# Reading mutations in a minibinder against a BLUF protein

The target is a BLUF domain-containing protein from Halothiobacillus, one of a family of blue-light sensors. The binding site spans several strands, including one running from Met92 to Leu95, along with neighbouring helices and loops.

Target sequence: MLVRLLYVSKVSGHVGHDDVRMILAASQRNNGARGVSGLLMFNSGHFLQWLEGERRAVSERFARILQDERHTDVVIVDFAEVEARQFTDWQMGYLGEGSLNRDLFYRFSATEVFNPYALSGASAVALMLAARERARLLKSA

Starting binder, 84 residues: GKSLKELIEELLEIAEESDEESDEEVVVEVEDPENGPMPAVIPGGTPAERVKNALMALAVAAESGFSEEALKALAEKFVKVLQQ

Folding the sequences together gives this model.
């Protein structure tokens, strides 16, 4: 069963030595997350991530996210059974801090202030699809 | 070649060697035979800001199950691009 899960979280301020240890530890773990595709956006101290794949695989990936100290205040903003993947060009993309501007967030938010916790599920989906298109354009340039 | 740890340490050194801001947004991509491609978009900024984004991208790749070889390739690309 193919599912989509979008979540928002706040980012811990532990960049540096903690990241080194976490990256090395993760590189040694076996690949339980295969078949999970999507996009992670990091902006204004928040993660917004789209996970899609087989229901058990997505659930297991999300459970690891809940245990990760870099994620606090984790909230699911959308979950659905889906008929087709939206991320077929790559496994997991990354859009770093500042890759999307305030004009894009304003299209999906009642204000110019980025607050991903206030997005409806539909708005979060639309925002992440716009982010996907941004990443596609940058890949092809 | 260099280990993943050594490459990450080089990135941390780049973050501390300069505060010169760059306007350049870069796209780095790695491919893993089992996981396919992972594009990482790193916006412009100070070396510290750009390295922060690079480390986040490496963490995402590691958590997504990319191989150590793919992680090393991605880290090598980041070192090359962010050294100017």
């Amino acid at each position: 069963m193919l599912v989509r899960l979008l979540y928002v979280s706040k980012v811990s301020g532990h960049v540096g030595h903690d990241d080194v240890r976490m990256i090395l530890a993760a590189s040694q773990r076996n690949n339980g997350a295969r078949g999970v595709s999507g996009l992670l956006m990091f902006n204004s101290g928040h993660f917004l991530q789209w996970l899609e794949g087989e229901r058990r695989a997505v659930s297991e990936r999300f459970a690891r996210i809940l245990q990760d100290e870099r994620h606090t205040d984790v909230v699911i903003v959308d979950f659905a059974e889906v008929e087709a993947r939206q991320f077929t060009d790559w496994q997991m993309g990354y859009l770093g801090e500042g890759s999307l501007n305030r004009d894009l967030f304003y299209r999906f938010s009642a204000t110019e202030v980025f607050n991903p916790y206030a997005l409806s599920g539909a708005s979060a989906v639309a925002l992440m699809l716009a982010a996907r298109e941004r990443a596609r354009l940058l890949k092809s340039a | 070649g260099k280990s993943l740890k050594e490459l990450i340490e080089e990135l941390l050194e780049i973050a501390e060697e300069s505060d010169e801001e760059s306007d350049e947004e870069v796209v780095v991509e790695v491919e893993d035979p089992e996981n396919g491609p992972m594009p990482a978009v790193i916006p412009g900024g100070t070396p510290a800001e750009r390295v922060k984004n690079a480390l986040m991208a490496l963490a995402v790749a590691a958590e997504s199950g990319f191989s150590e070889e793919a992680l090393k390739a991605l880290a090598e690309k980041f070192v090359k691009v962010l050294q100017q």

All structures and outcomes here are computed, not measured. Each design makes one mutation in the parent, the best binder so far.

## Design 1

Q: Binder Pro37, in a loop, rests on target Trp90 and makes a backbone hydrogen bond with Gln91. What does P37E do to predicted affinity?

A: Nothing meaningful. Glutamate keeps the backbone bond and trades the Trp90 contact for a salt bridge to target Lys139, perhaps an even exchange.

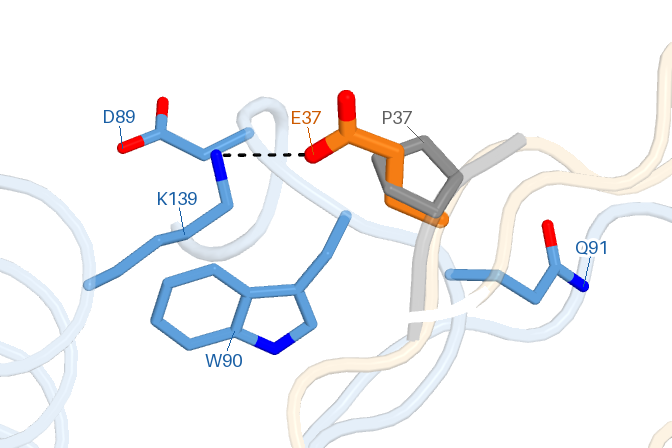
P37E near target Trp90, Gln91 and Lys139, with the old side chain gray, the new one orange and target residues blue. Here and below, any dashes link polar atoms that lie close in one sampled model; a bond that most other predictions lack is treated as absent in the text.

## Design 2

Q: Ala62, in the binder's second helix, touches target Ala26. Is A62L predicted to be better than the parent, worse, or the same?

A: Worse. Leucine adds contact with target Ile23, but binder Leu71 leaves target Ser27. The branched side chain may fit awkwardly against this target helix.

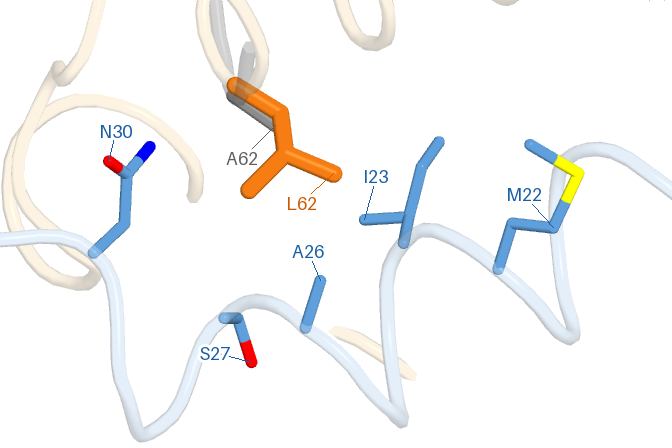
A62L beside target Ile23, Ala26 and Ser27.

## Design 3

Q: Val27, on the binder's first strand, lies against target Leu138 and Lys139. Is V27W expected to keep, gain or lose binding?

A: It is likely to keep it. Tryptophan touches the same pair, suggesting room for a larger nonpolar group but no reward for it.

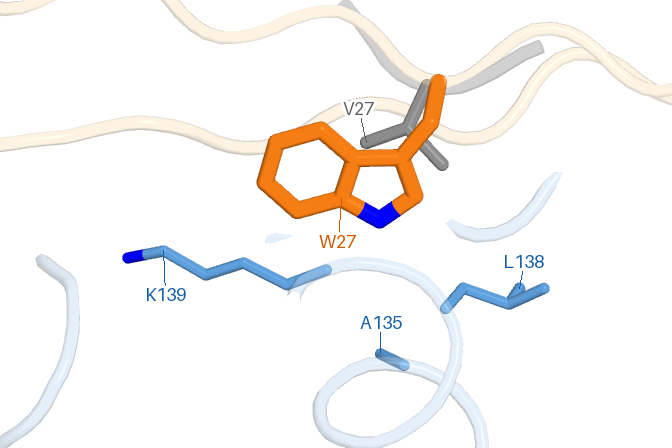
V27W with target Leu138 and Lys139.

## Design 4

Q: Pro39, on the binder's second strand, contacts target Trp90, Gly93 and Lys139, and bonds to Tyr94 through the backbone. Would P39L loosen the modelled grip?

A: No, the predicted grip tightens, and this becomes the parent. Leucine still touches target Trp90 and Lys139 and adds a backbone hydrogen bond with Met92. Unlike proline, it has a backbone NH to donate, which probably improves the strand pairing.

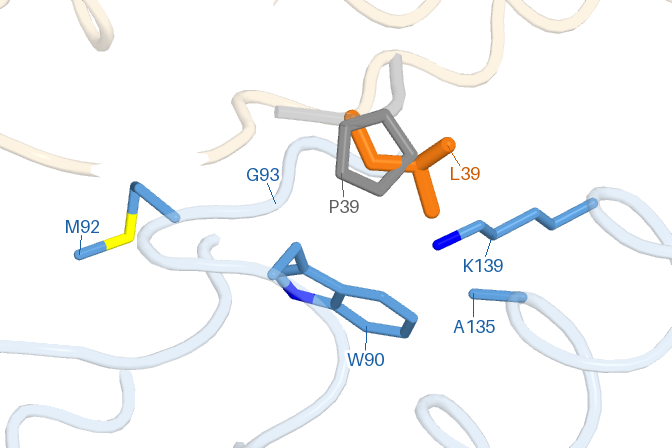
P39L among target Trp90, Met92, Gly93 and Lys139.

## Design 5

Q: Val60, in the binder's second helix, meets target Leu40. Is V60F a predicted improvement over the parent?

A: No, it is a step backward. The ring also reaches target Tyr7, Phe47, Asp68 and His71, but binder Ile42 loses target Tyr94. Making room for it may shift the binder unfavorably.

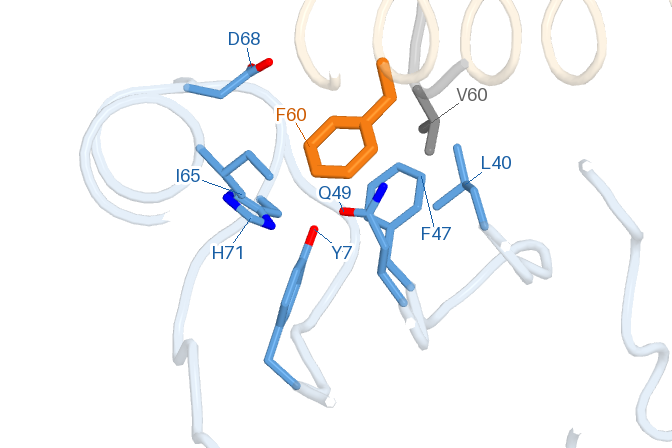
V60F near target Tyr7, Leu40, Phe47, Asp68 and His71, with the old binder overlaid on the new pose.

## Design 6

Q: Phe66, in a binder loop, sits against target Gln91 and Met92. Does F66Y reduce computed affinity?

A: No, it raises it, and the mutation joins P39L in the parent. Tyrosine keeps the Gln91 contact and hydrogen-bonds to the backbone of target Met92. Its hydroxyl plausibly satisfies a polar group that phenylalanine cannot.

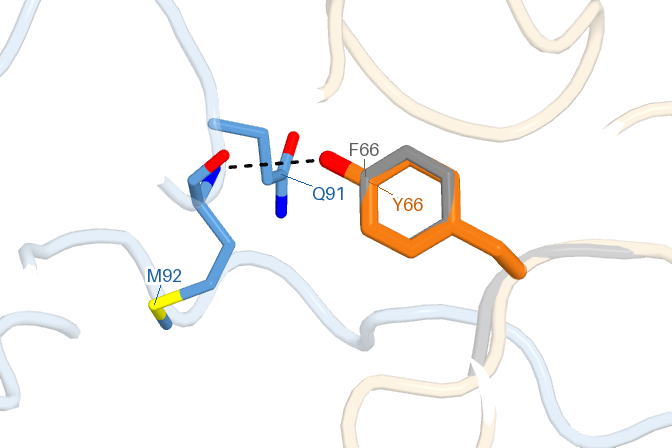
F66Y beside target Gln91 and Met92.

## Design 7

Q: Ala57, in the binder's second helix, faces target Tyr94. What does A57V do to predicted affinity?

A: It lowers it sharply. Valine still touches Tyr94, but binder Lys52 loses target Phe42, and binder Asn53 loses target Gly96 and Glu97. Even modest extra bulk seems to pry the helix away.

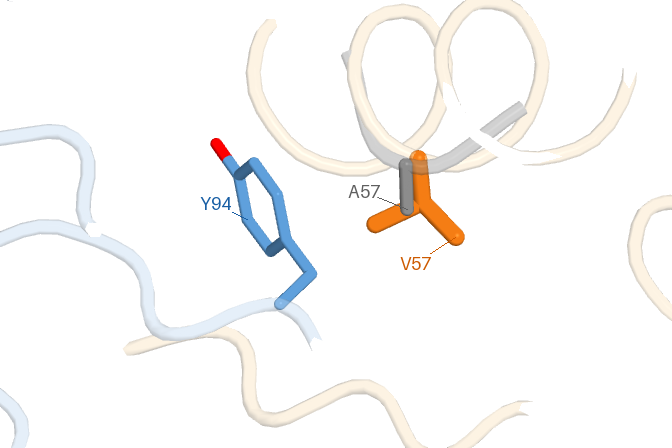
A57V against target Tyr94.

## Design 8

Q: Binder Pro37 still contacts target Trp90 and bonds to the Gln91 backbone. Is P37S predicted to be better, worse, or the same?

A: The same. Serine gives up Trp90 and gains a backbone bond with target Met92. As with glutamate, the Gln91 bond survives, so the backbone may matter more here than the side chain.

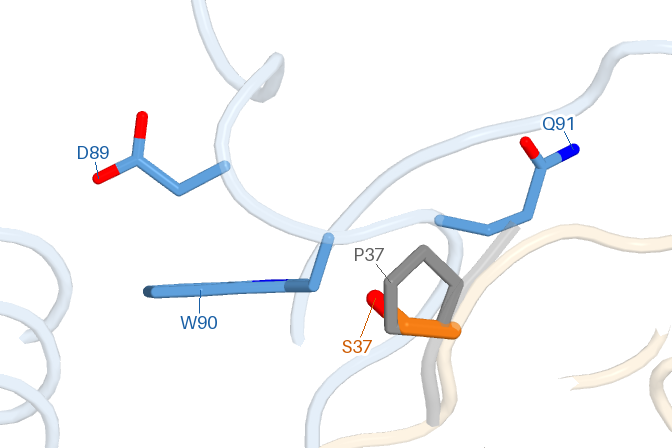
P37S near target Asp89, Trp90 and Gln91.

## Design 9

Q: Leu58, in the binder's second helix, rests on target Ile23. Is L58F expected to keep, gain or lose binding?

A: It is likely to lose binding. The ring keeps Ile23, but binder Ile8 loses that contact and binder Val60 leaves target Tyr94. Phenylalanine may disturb how the binder's helices sit.

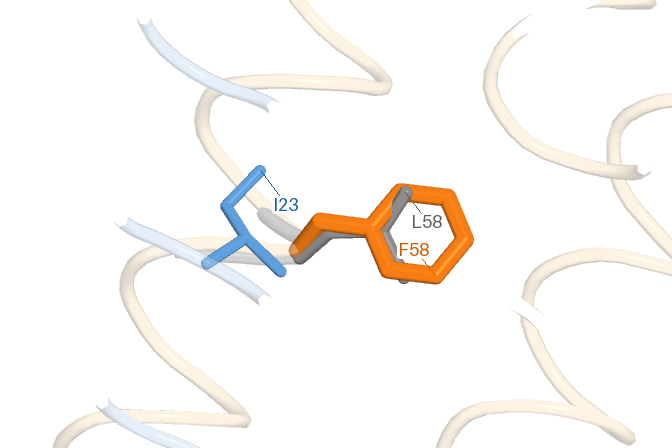
L58F against target Ile23.

## Design 10

Q: Met56, in the binder's second helix, nestles among target Phe42, Phe47 and Tyr94. Would M56W loosen the modelled grip?

A: Yes, the predicted grip loosens. Tryptophan adds target Val11 and Arg70, while binder Lys52 loses target Phe42. Flexible methionine probably fits this aromatic cluster better than a rigid double ring.

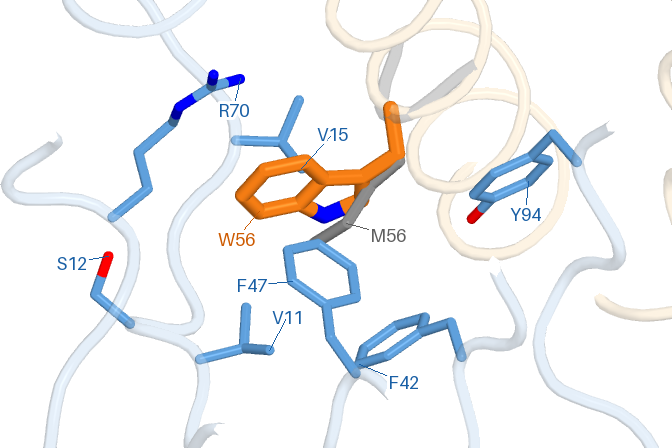
M56W among target Val11, Phe42, Phe47, Arg70 and Tyr94.

## Design 11

Q: Asn53, in the binder's second helix, touches target Gly96 and hydrogen-bonds to Tyr94 and the Glu97 backbone. Is N53S a predicted improvement?

A: No, it is a large step backward. Serine only grazes target Tyr94 and Gly96, and both hydrogen bonds vanish. It is probably too short to replace the bridging amide.

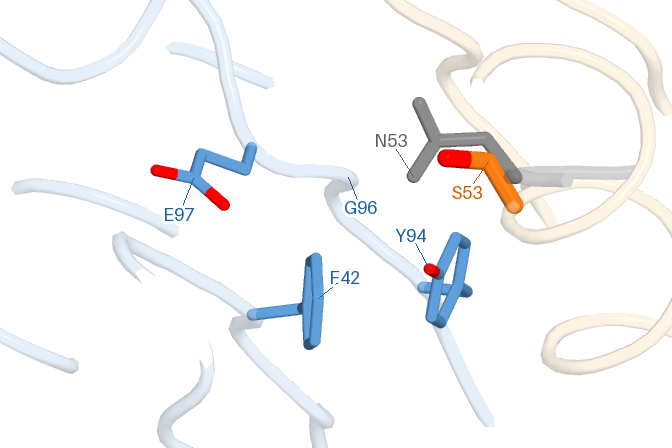
N53S near target Tyr94, Gly96 and Glu97.

## Design 12

Q: Ala40, on the binder's second strand, lightly brushes target Tyr94. Does A40E reduce computed affinity?

A: Yes, greatly. The complex cannot be placed reliably, so there are no new contacts to interpret. A longer, charged side chain may not fit beside the paired strands.

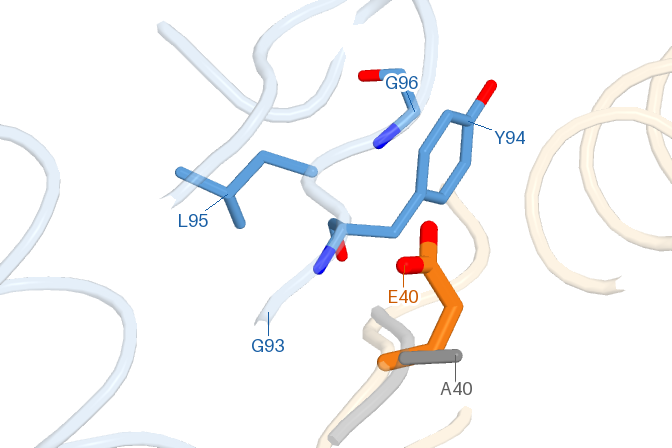
A40E overlaid on the parent's pose, near target Gly93, Tyr94, Leu95 and Gly96.

## Design 13

Q: Binder Ala62 now just skims target Ile23, Ala26 and Ser27. What does A62E do to predicted affinity?

A: It holds steady. Glutamate touches target Ala26 and forms a salt bridge with Arg70. Binder Leu71 loses target Ser27, as with A62L, but here the charge pair may offset the cost of a larger residue.

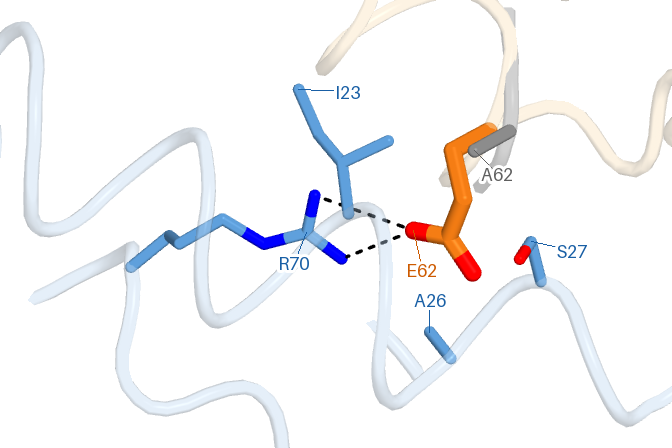
A62E with target Ile23, Ala26, Ser27 and Arg70.

## Design 14

Q: Binder Ala40 has only faint contact with target Tyr94. Is A40F predicted to be better, worse, or the same?

A: Far worse. Phenylalanine packs against Tyr94, while binder Ser64 loses target Met92. These contacts hardly explain the drop, but alongside A40E it suggests a limit on size, whatever the charge.

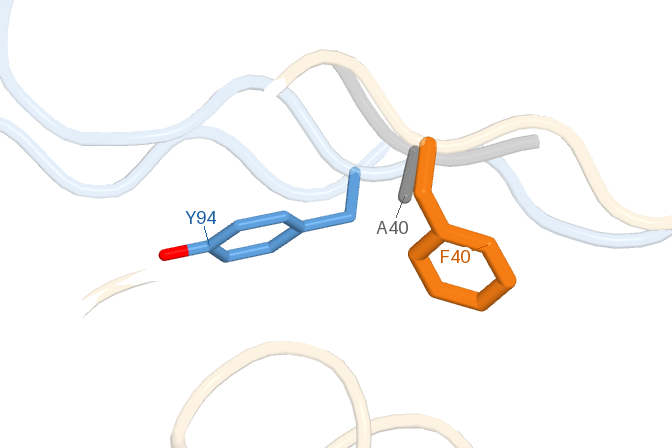
A40F beside target Tyr94.

## Design 15

Q: In the current parent, binder Val27 touches target Leu138. Is V27E expected to keep, gain or lose binding?

A: It is likely to lose a great deal. Glutamate abandons Leu138 for target Lys139 without forming a salt bridge, and binder Leu39 loses Lys139. Since tryptophan is tolerated, nonpolar character seems more important than size.

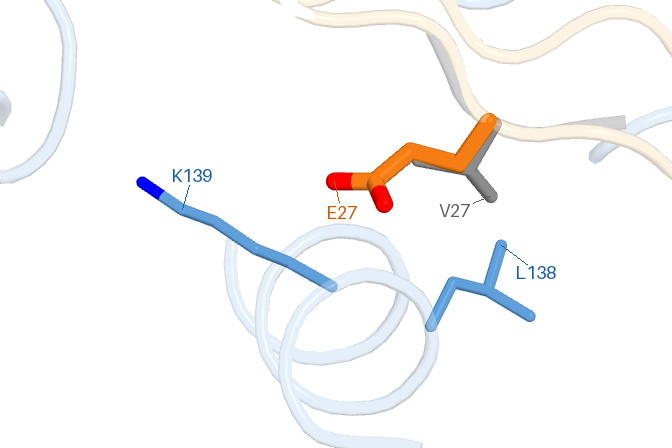
V27E near target Leu138 and Lys139.

## Design 16

Q: Binder Leu39 contacts target Trp90 and Lys139, with backbone bonds to Met92 and Tyr94. Would L39E loosen the modelled grip?

A: Yes, the predicted grip loosens greatly. Both backbone bonds remain and a salt bridge to Lys139 appears, but the Trp90 contact goes and binder Val41 loses target Leu138. The charge pair apparently cannot replace hydrophobic packing.

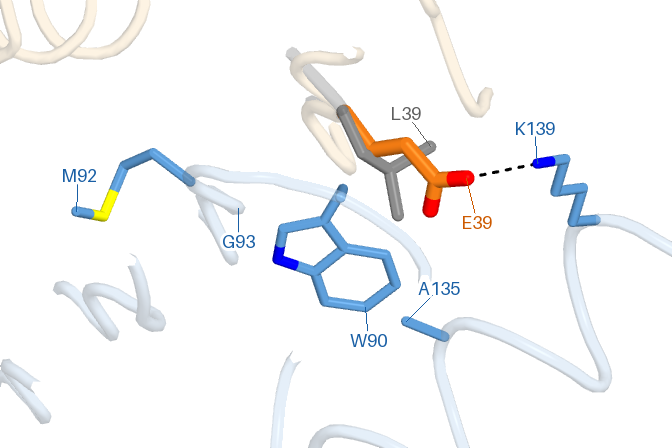
L39E among target Trp90, Met92, Gly93 and Lys139.

## Design 17

Q: Binder Ala57 presents its methyl group to target Tyr94. Is A57H a predicted improvement?

A: No, it is a major setback. Histidine hydrogen-bonds to Tyr94, but binder Glu25 and Val27 lose target Leu138, and binder Ser64 loses target Met92. Like valine, it probably needs more room than is available.

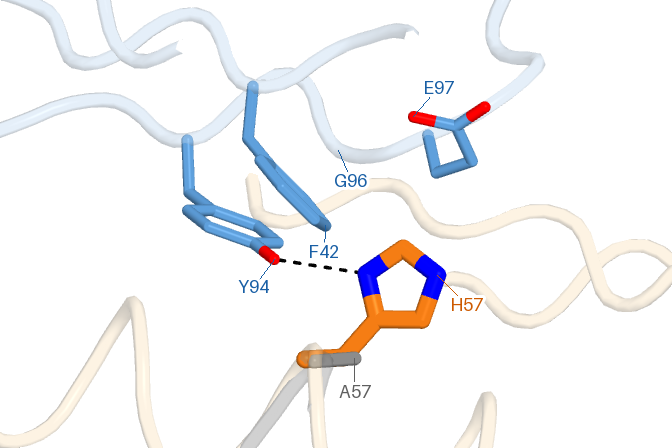
A57H near target Phe42, Tyr94, Gly96 and Glu97, with the old binder overlaid on the new pose.

## Design 18

Q: Met38, on the binder's second strand, lies against target Met92. Does M38F reduce computed affinity?

A: No, it raises it, giving a new parent. Phenylalanine touches both target Met92 and Tyr94, and binder Tyr66 also settles against Met92. The ring plausibly fills out this hydrophobic patch.

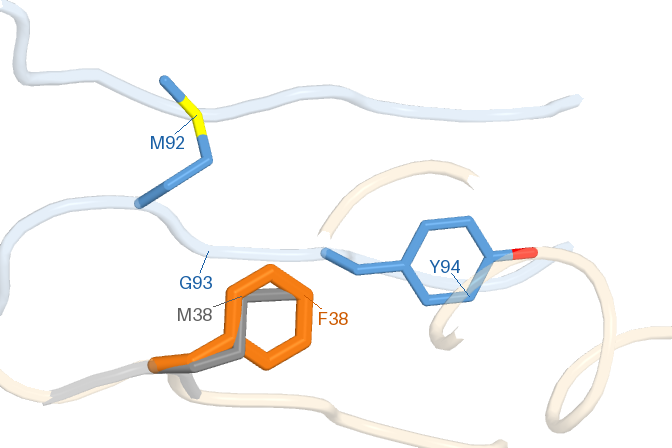
M38F with target Met92, Gly93 and Tyr94.

## Design 19

Q: With Phe38 in place, binder Ala57 still meets target Tyr94. What does A57E do to predicted affinity?

A: It lowers it steeply, and no trustworthy arrangement of the complex emerges. Together with valine and histidine, glutamate points to a tight size limit here.

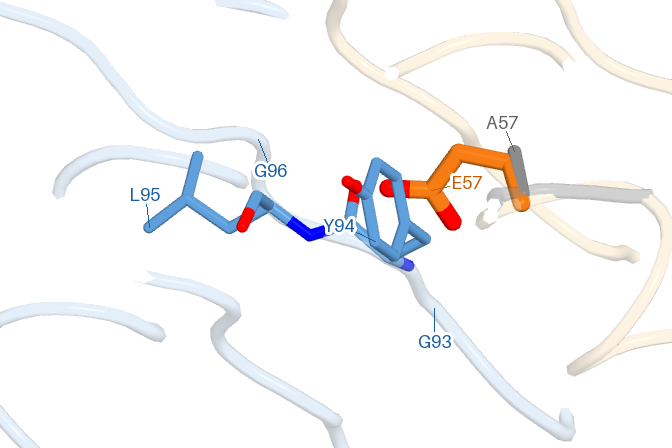
A57E overlaid on the parent's pose, near target Gly93, Tyr94, Leu95 and Gly96.

## What this target wants

The best binder is design 18, carrying M38F/P39L/F66Y. It is predicted to bind far better than the starting binder, with a confidently modelled interface.

Final sequence: GKSLKELIEELLEIAEESDEESDEEVVVEVEDPENGPFLAVIPGGTPAERVKNALMALAVAAESGYSEEALKALAEKFVKVLQQ

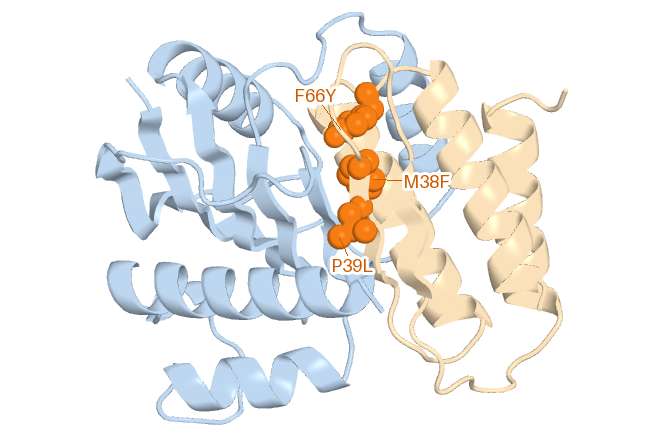
The final complex, with the target pale blue, the binder pale orange and side chains that differ from the start as orange spheres.

The predictions favor a binder strand that pairs with the target's backbone from Gln91 to Gly96, with a helix packed around target Tyr94. On that strand, they favor phenylalanine at 38 and leucine at 39, which offers both a backbone NH and hydrophobic contact with target Trp90. Tyrosine at binder position 66 adds a hydrogen bond to the same target strand.

On the helix, they favor asparagine at 53 for its hydrogen bonds, methionine at 56 for the target's aromatic cluster, and leucine at 58 and valine at 60 over phenylalanine. Binder position 27 prefers a nonpolar residue against target Leu138. Position 37 tolerates glutamate or serine, and 62 accepts glutamate but not leucine.

Above all, the predictions argue against enlarging binder Ala40 or Ala57, shortening Asn53, or putting glutamate at 27 or 39. Extra contacts do not ensure better predicted binding when the surrounding fit suffers.